The starting design was a 93-residue helical minibinder directed against a rhodanese domain-containing protein from Bacteroidota. It had no reliably predicted way of sitting on that target. Every structure and binding outcome described here was computed, and none was measured in the laboratory.

Target sequence: METKMLISRKGVAYQVEGIAVPEVLDLLREPVNFFDVREPKDYSLAAVDHPSLQNIPILTLLEKLESFDRNQKYLIVDMDGTLAWKAANMLLYNDFRDVHFIAGGMIQWKNSGQPIKGRLADLLSDCHDGSSCGGCSCGCND

Starting binder sequence: NKYLEAIELVKEKLKSLIKEFFEEPGKNPDFEEFLEKAKEIIDEVVEEDYGIDNPDELALILLDAIGDNPEAINLLEELVKYIKKKYKKKKKQ

Folding the sequences together gives this model.
């Protein structure tokens, strides 16, 4: 995927950058708006287990952009990074100053040994030890 | 399943439109024409009763069809507003 400089609504150049889990952990030691942008039904099944995490669906985020402080830090997550990228782009385009997303999403968070919660959390944990098939090496060698 | 077929039809219409306006080499996108044509697809979906019952569902189909095209994503706010307005009109009638 090409990383191309984009231009915000006010004419400021930006890039949408994903960060790896070690950097995510460093960022989470400070105050940050940590948003899972999936729909509640998907969020409730499995999500990052962190006290700062809020479920702000991407369409809600878009509709209520003016209610968020553009000068605060934002960290965005979804299942695999694809929706989170879109959400991060929406914020940066609207002149939010400090926005990152978790590269590889919740899948990469789980595969890095970090905790998840939700109704299917135990089922997803059986792929915990591997990262080669999207997070599972023991039963996903297809 | 007729519902899943309707979703795929709408997604393919939107993907084709996005490709026409944003992915052709050497073409400067006409954002107003894109928005007009996207609104025509939205009108068709709502008026022909494709079985997509709420505005958020259609908005999420649109978002998925856009993929990672940043120019189309940046026009999404206007299209989502249009979708919600269109569904409100249908409810009142």
């Amino acid at each position: 995927m090409e990383t191309k400089m984009l231009i915000s609504r006010k004419g400021v150049a930006y890039q949408v950058e994903g960060i790896a889990v070690p950097e995510v952990l460093d960022l989470l030691r400070e105050p940050v708006n940590f948003f899972d942008v999936r729909e509640p039904k998907d969020y409730s099944l499995a999500a990052v287990d962190h006290p700062s995490l809020q479920n702000i669906p991407i369409l809600t985020l878009l509709e209520k952009l003016e209610s968020f402080d553009r000068n605060q830090k934002y960290l965005i997550v979804d299942m695999d990074g694809t929706l989170a990228w879109k959400a991060a782009n929406m914020l940066l385009y609207n002149d939010f100053r400090d926005v990152h997303f978790i590269a590889g999403g919740m899948i990469q968070w789980k595969n890095s040994g970090q905790p998840i919660k939700g109704r299917l959390a135990d089922l997803l944990s059986d792929c915990h030890d591997g990262s080669s098939c999207g997070g599972c090496s023991c039963g996903c060698n297809d | 399943n007729k519902y899943l077929e309707a979703i795929e039809l709408v997604k393919e219409k939107l993907k084709s439109l996005i490709k026409e306006f944003f992915e052709e080499p050497g073409k400067n996108p006409d954002f107003e024409e894109f928005l007009e044509k996207a609104k025509e697809i939205i009108d068709e979906v709502v008026e022909e009763d494709y079985g997509i019952d709420n505005p958020d569902e259609l908005a999420l189909i649109l978002l998925d069809a856009i993929g990672d095209n940043p120019e189309a994503i940046n026009l999404l706010e206007e299209l989502v507003k249009y979708i919600k307005k269109k569904y409100k009109k249908k409810k009142k009638q």

In the first round, according to the prediction, E77D made the binder worse at holding the target. The mutation, in binder helix 4, kept the negative charge but shortened the side chain, and aspartate is generally less suited to helices than glutamate. Neither version settled into a dependable pose, so no particular contact could be blamed.

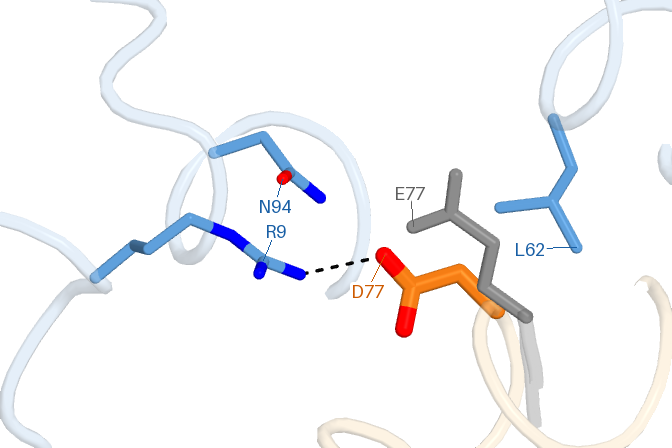
E77D is shown with target R9, L62 and N94, with the old side chain in gray, the new one in orange and target residues in blue. These views use one predicted model apiece and draw its polar contacts as dashes; the text follows the consensus of the predictions, so the two can differ.

With A59I + G67W in round two, predicted binding went down. A small side chain in helix 3 became a branched one, and a flexible loop glycine became a bulky tryptophan. The added hydrophobic surface did not give the binder a definite place on the target.

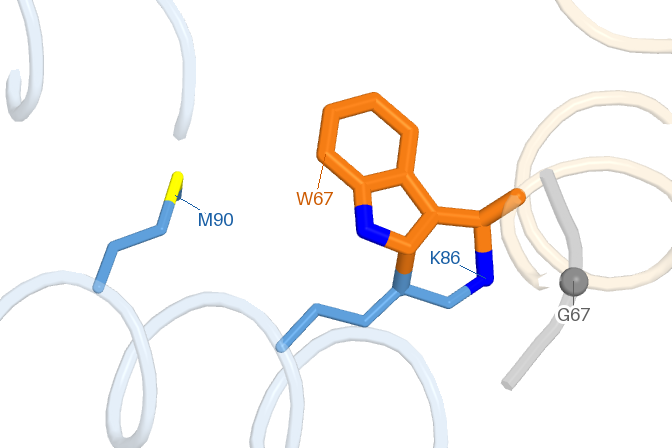
G67W is shown with target K86 and M90.

In round three, the L63Y + E77R variant was predicted to bind less well than the current lead, still the starting design. It carried an aromatic ring in helix 3 and a reversed charge in helix 4. Its placement remained uncertain, leaving the loss without a structural explanation.

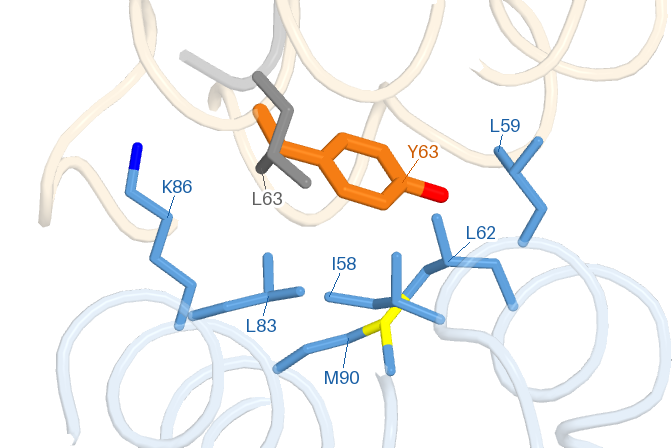
L63Y is shown with target I58, L59, L62, L83, K86 and M90.

According to the structural model, L63M + L76A decreased binding in round four. Methionine kept position 63 hydrophobic while making it more flexible, and alanine removed most of a nonpolar side chain from helix 4. Less packing surface may have mattered, but there were no trustworthy contacts to confirm it.

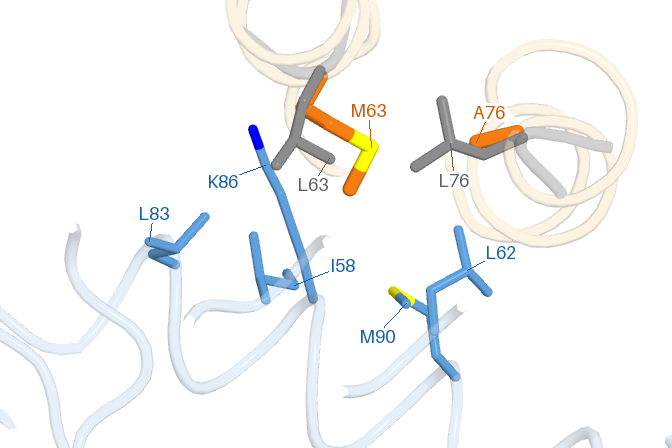
L63M and L76A are shown with target I58, L62, L83, K86 and M90.

Once E77K + K84F was introduced in round five, the design became a weaker binder in the prediction. Both mutations lay in helix 4, one turning a negative charge positive and the other replacing a charge with an aromatic ring. The binder still lacked a well-defined site.

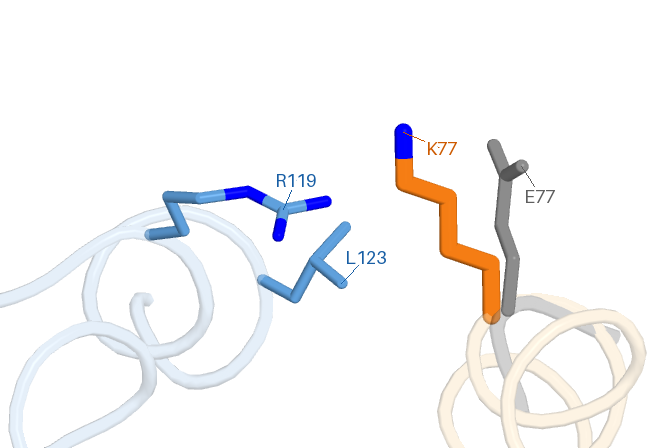
E77K is shown with target R119 and L123, with the old binder laid onto the new pose.

In round six, A59V + L60N + L63G was predicted to loosen the binder's hold. Helix 3 lost two leucines, one to a polar residue and one to glycine, and gained a valine. All three replacements tend to be less favorable in helices than the residues they replaced, a possible cost, although the unresolved pose allowed no firm conclusion.

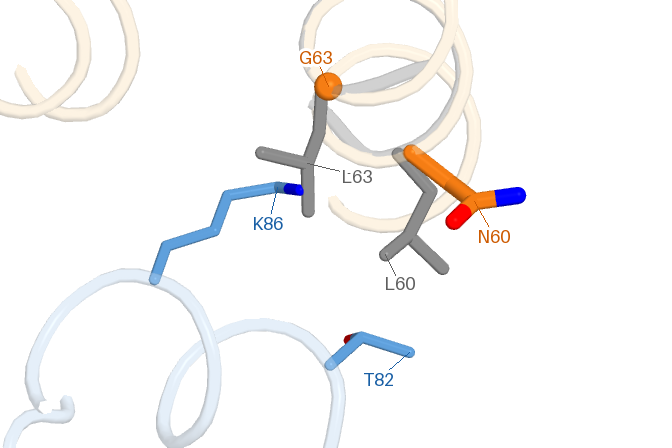
L63G and L60N are shown with target T82 and K86, with the old binder laid onto the new pose.

With A59N + L63F + G67E in round seven, computed binding fell. The variant put an amide and an aromatic ring on helix 3 and a negative charge in the following loop. None of these could be assigned a reliable partner on the target.

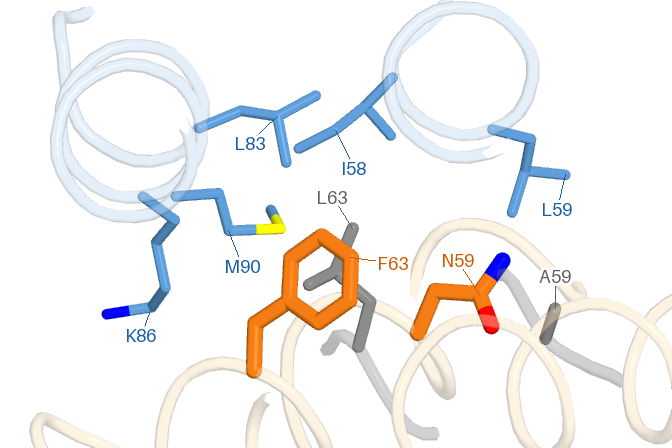
L63F and A59N are shown with target I58, L59, L83, K86 and M90.

In round eight, the L60I + L63M + V80I variant was expected to bind more weakly than the current lead. These were conservative exchanges, altering the shape of side chains in helices 3 and 4 while keeping them hydrophobic. The reshaping left the docking as doubtful as before.

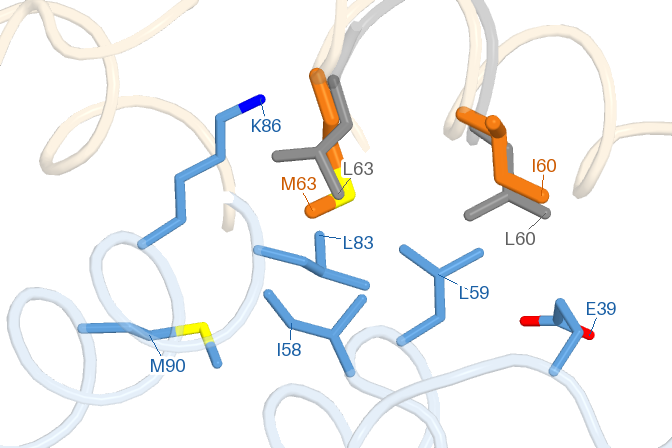
L63M and L60I are shown with target E39, I58, L59, L83, K86 and M90.

In round nine, D64E + N74E + L76Y reduced binding in the structural model. It lengthened an acidic side chain in helix 3 and added both a negative charge and a hydroxyl-bearing ring to helix 4. No convincing interface formed, and the starting design remained the current lead.

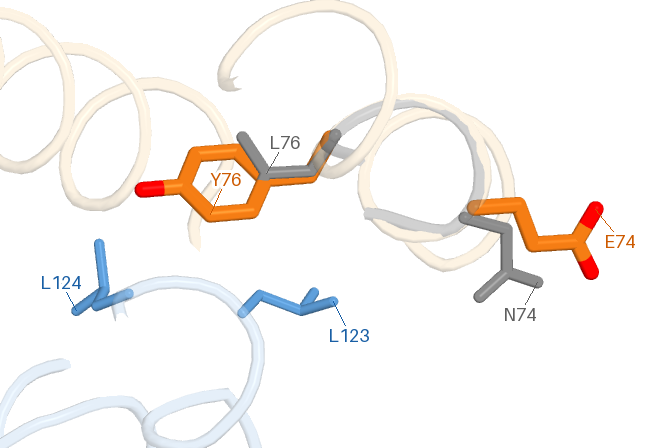
L76Y and N74E are shown with target L123 and L124, with the old binder laid onto the new pose.

Once P70A was introduced in round ten, the design became a tighter binder in the prediction, and it now took up a well-defined pose. A70, near the beginning of helix 4, only grazed target L6, W85 and N89. Elsewhere, binder L60 rested against target E39 and L59, and binder I73 against target W85, K86 and M90.

Such light contact at position 70 seemed unlikely to account for the whole gain. Proline constrains the backbone and has no amide hydrogen, so alanine may have let this end of the helix sit more comfortably against the target. P70A was carried forward as the current lead.

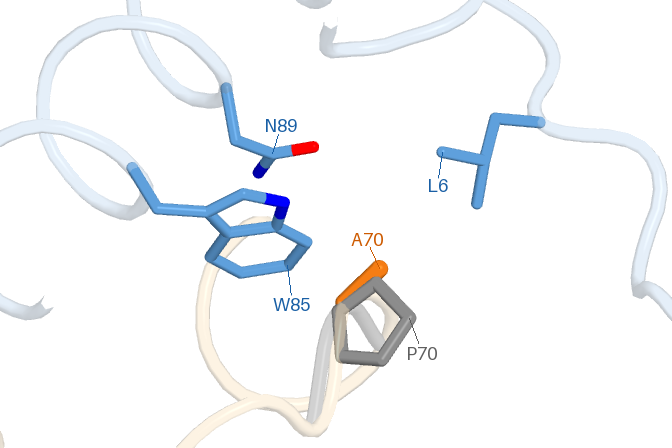
P70A is shown with target L6, W85 and N89.

According to the prediction, L60F + A70F made the binder much worse at holding the target in round eleven, and the defined pose disappeared. Binder L60 had packed against target E39 and L59, while A70 had lain just within reach of target L6, W85 and N89. A phenyl ring may have been too large for either place, but the paired mutations did not reveal which mattered more.

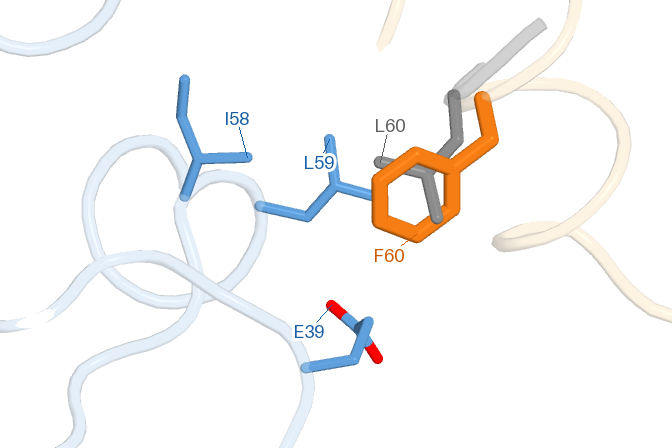
L60F is shown with target E39, I58 and L59.

With I73N + V80K in round twelve, predicted binding dropped and the pose again became uncertain. Binder I73 had lain against target W85, K86 and M90, and V80 had brushed target L59 and L62. Both mutations put polar groups against largely nonpolar surfaces, where shedding water would probably cost more than any new interaction repaid.

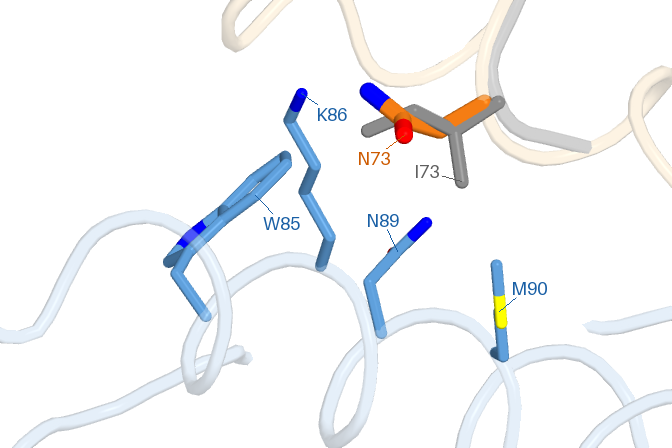
I73N is shown with target W85, K86, N89 and M90.

In round thirteen, the L9M + L76F variant was predicted to bind far better than the current lead. Position 9, in helix 1, made no lasting contact with the target as either residue. In helix 4, binder L76 had packed only against target L62, whereas F76 reached L59, L62 and M90. Binder L63 also gained contact with target M90.

The broad ring appeared to span a hydrophobic patch that leucine had only partly covered. That made L76F the likelier source of the gain, although it was not tested apart from L9M. The similar tyrosine in round nine had come with different companions and with P70 still present, so it offered no clean comparison. Both mutations joined the current lead.

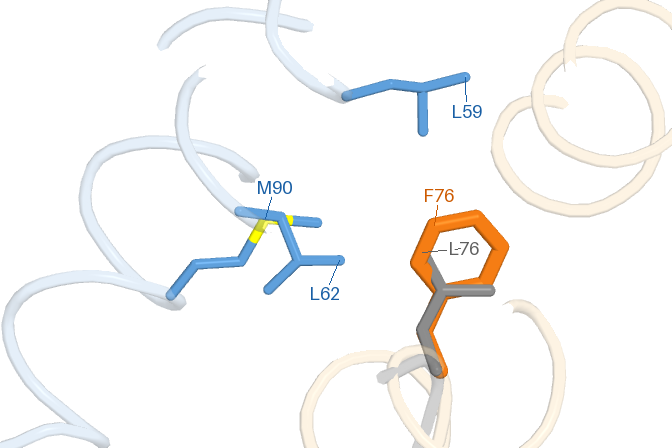
L76F is shown with target L59, L62 and M90.

According to the structural model, L63R + E77A sharply decreased binding in round fourteen, leaving no dependable pose. Binder L63 had packed against target I58, K86 and M90 and made a backbone hydrogen bond to K86. Arginine brought a positive charge into that mostly hydrophobic setting, beside a positively charged lysine. Binder E77 had formed a salt bridge with target R9 and packed against L62, and alanine could not keep the salt bridge. Either change might have hurt, and this round alone could not separate them.

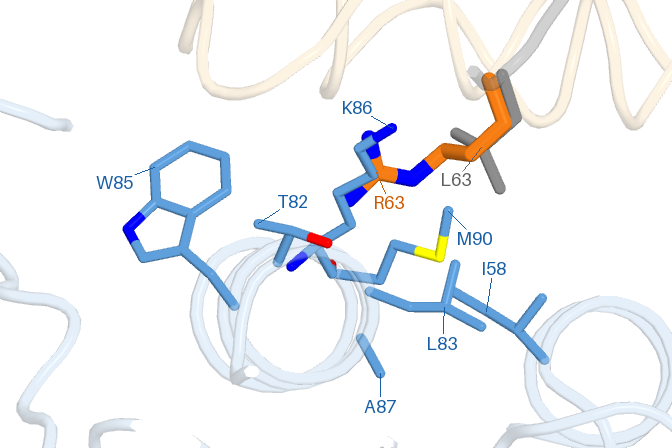
L63R is shown with target I58, T82, L83, W85, K86, A87 and M90, with the variant laid onto the earlier design's pose.

Once E24I was introduced in round fifteen, the design became a weaker binder in the prediction. Position 24 lay in a binder loop, and neither glutamate nor isoleucine touched the target consistently. The contacts did not explain the decline, and E24 was retained.

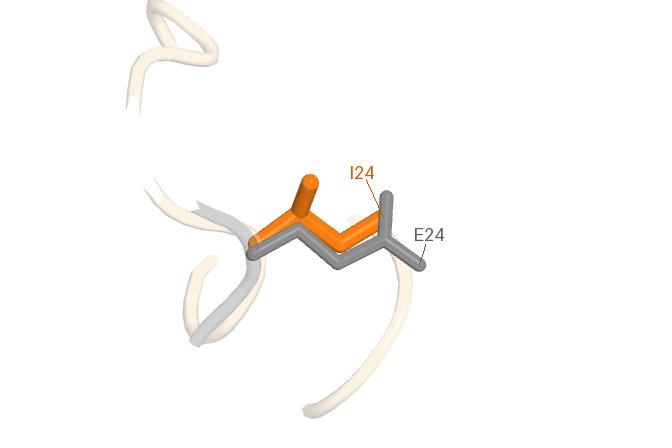
E24I is shown with no target residue close enough to be drawn.

In round sixteen, I73V + L75R + E77A was predicted to improve the binder's hold. All three mutations lay in helix 4. Binder I73 had packed against target K86, N89 and M90, and the smaller valine kept N89 and M90. L75 had made no sustained contact, while R75 lightly touched target Y93. A77 gave up the salt bridge to target R9 but still packed against L62.

No single mutation could be credited, and the contacts gave no obvious reason for the gain. The salt bridge was evidently dispensable in this combination, which pointed to L63R as the more probable cause of the loss in round fourteen. The triple variant became the current lead.

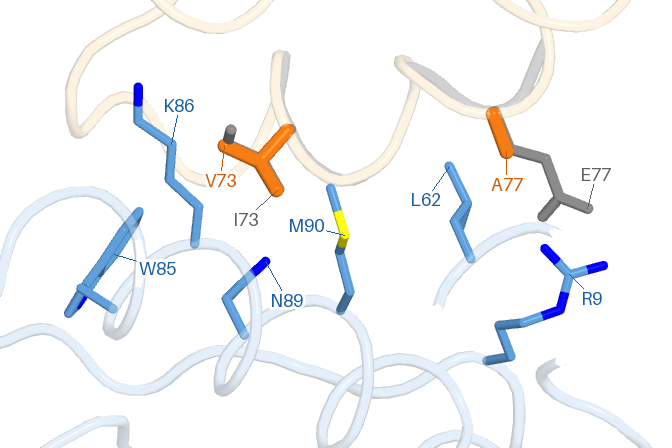
I73V and E77A are shown with target R9, L62, W85, K86, N89 and M90.

With N74D + R75M + F76M in round seventeen, computed binding fell steeply. Binder D74 preserved the hydrogen bonds of N74 to target Y14 and N89, along with its packing against Y93. M75 made fuller contact with Y93 than arginine had. M76, however, kept only target M90, losing the L59 and L62 contacts of phenylalanine.

New packing by binder V73 against target W85 and K86, and by V80 against L62, did not compensate. Loss of the ring was a plausible cause, consistent with round thirteen, though the new charge at position 74 could also have carried a cost.

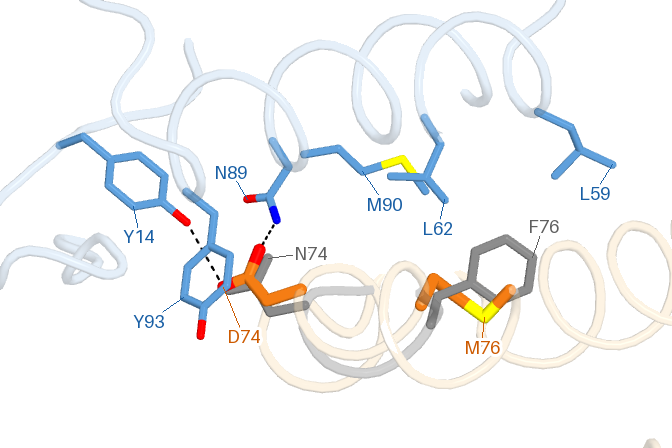
N74D and F76M are shown with target Y14, L59, L62, N89, M90 and Y93.

The best design overall was therefore the one from round sixteen, carrying L9M + P70A + I73V + L75R + F76 in place of L76 + E77A. It had a confidently modelled interface and was predicted to bind far better than the starting design.

Final binder sequence: NKYLEAIEMVKEKLKSLIKEFFEEPGKNPDFEEFLEKAKEIIDEVVEEDYGIDNPDELALILLDAIGDNAEAVNRFAELVKYIKKKYKKKKKQ

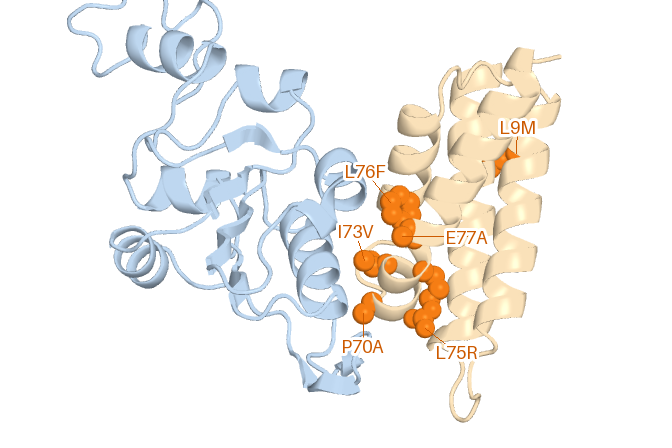
The whole final complex is shown with the target in pale blue, the binder in pale orange and the side chains that differ from the start as orange spheres.

Taken together, the predictions favored a binder that covered the target's helical patch of I58, L59, L62 and M90 with nonpolar side chains from helices 3 and 4. On helix 3, D56, A59 and L60 packed against target L59, with L60 also reaching E39, while L63 met I58, K86 and M90. On helix 4, the favored residues were a small alanine at 70 against target L6 and W85, a compact hydrophobic side chain at 73 against N89 and M90, and phenylalanine at 76 across L59, L62 and M90. Binder N74 supplied hydrogen bonds to target Y14 and N89 and packed against Y93, and alanine sufficed at 77 beside target L62.

The predictions disfavored proline at binder position 70. With less certainty, because these mutations came in combinations, they also argued against bulky rings at 60 and 70, polar or charged side chains at 63, 73 and 80, and trading the ring at 76 for a flexible chain.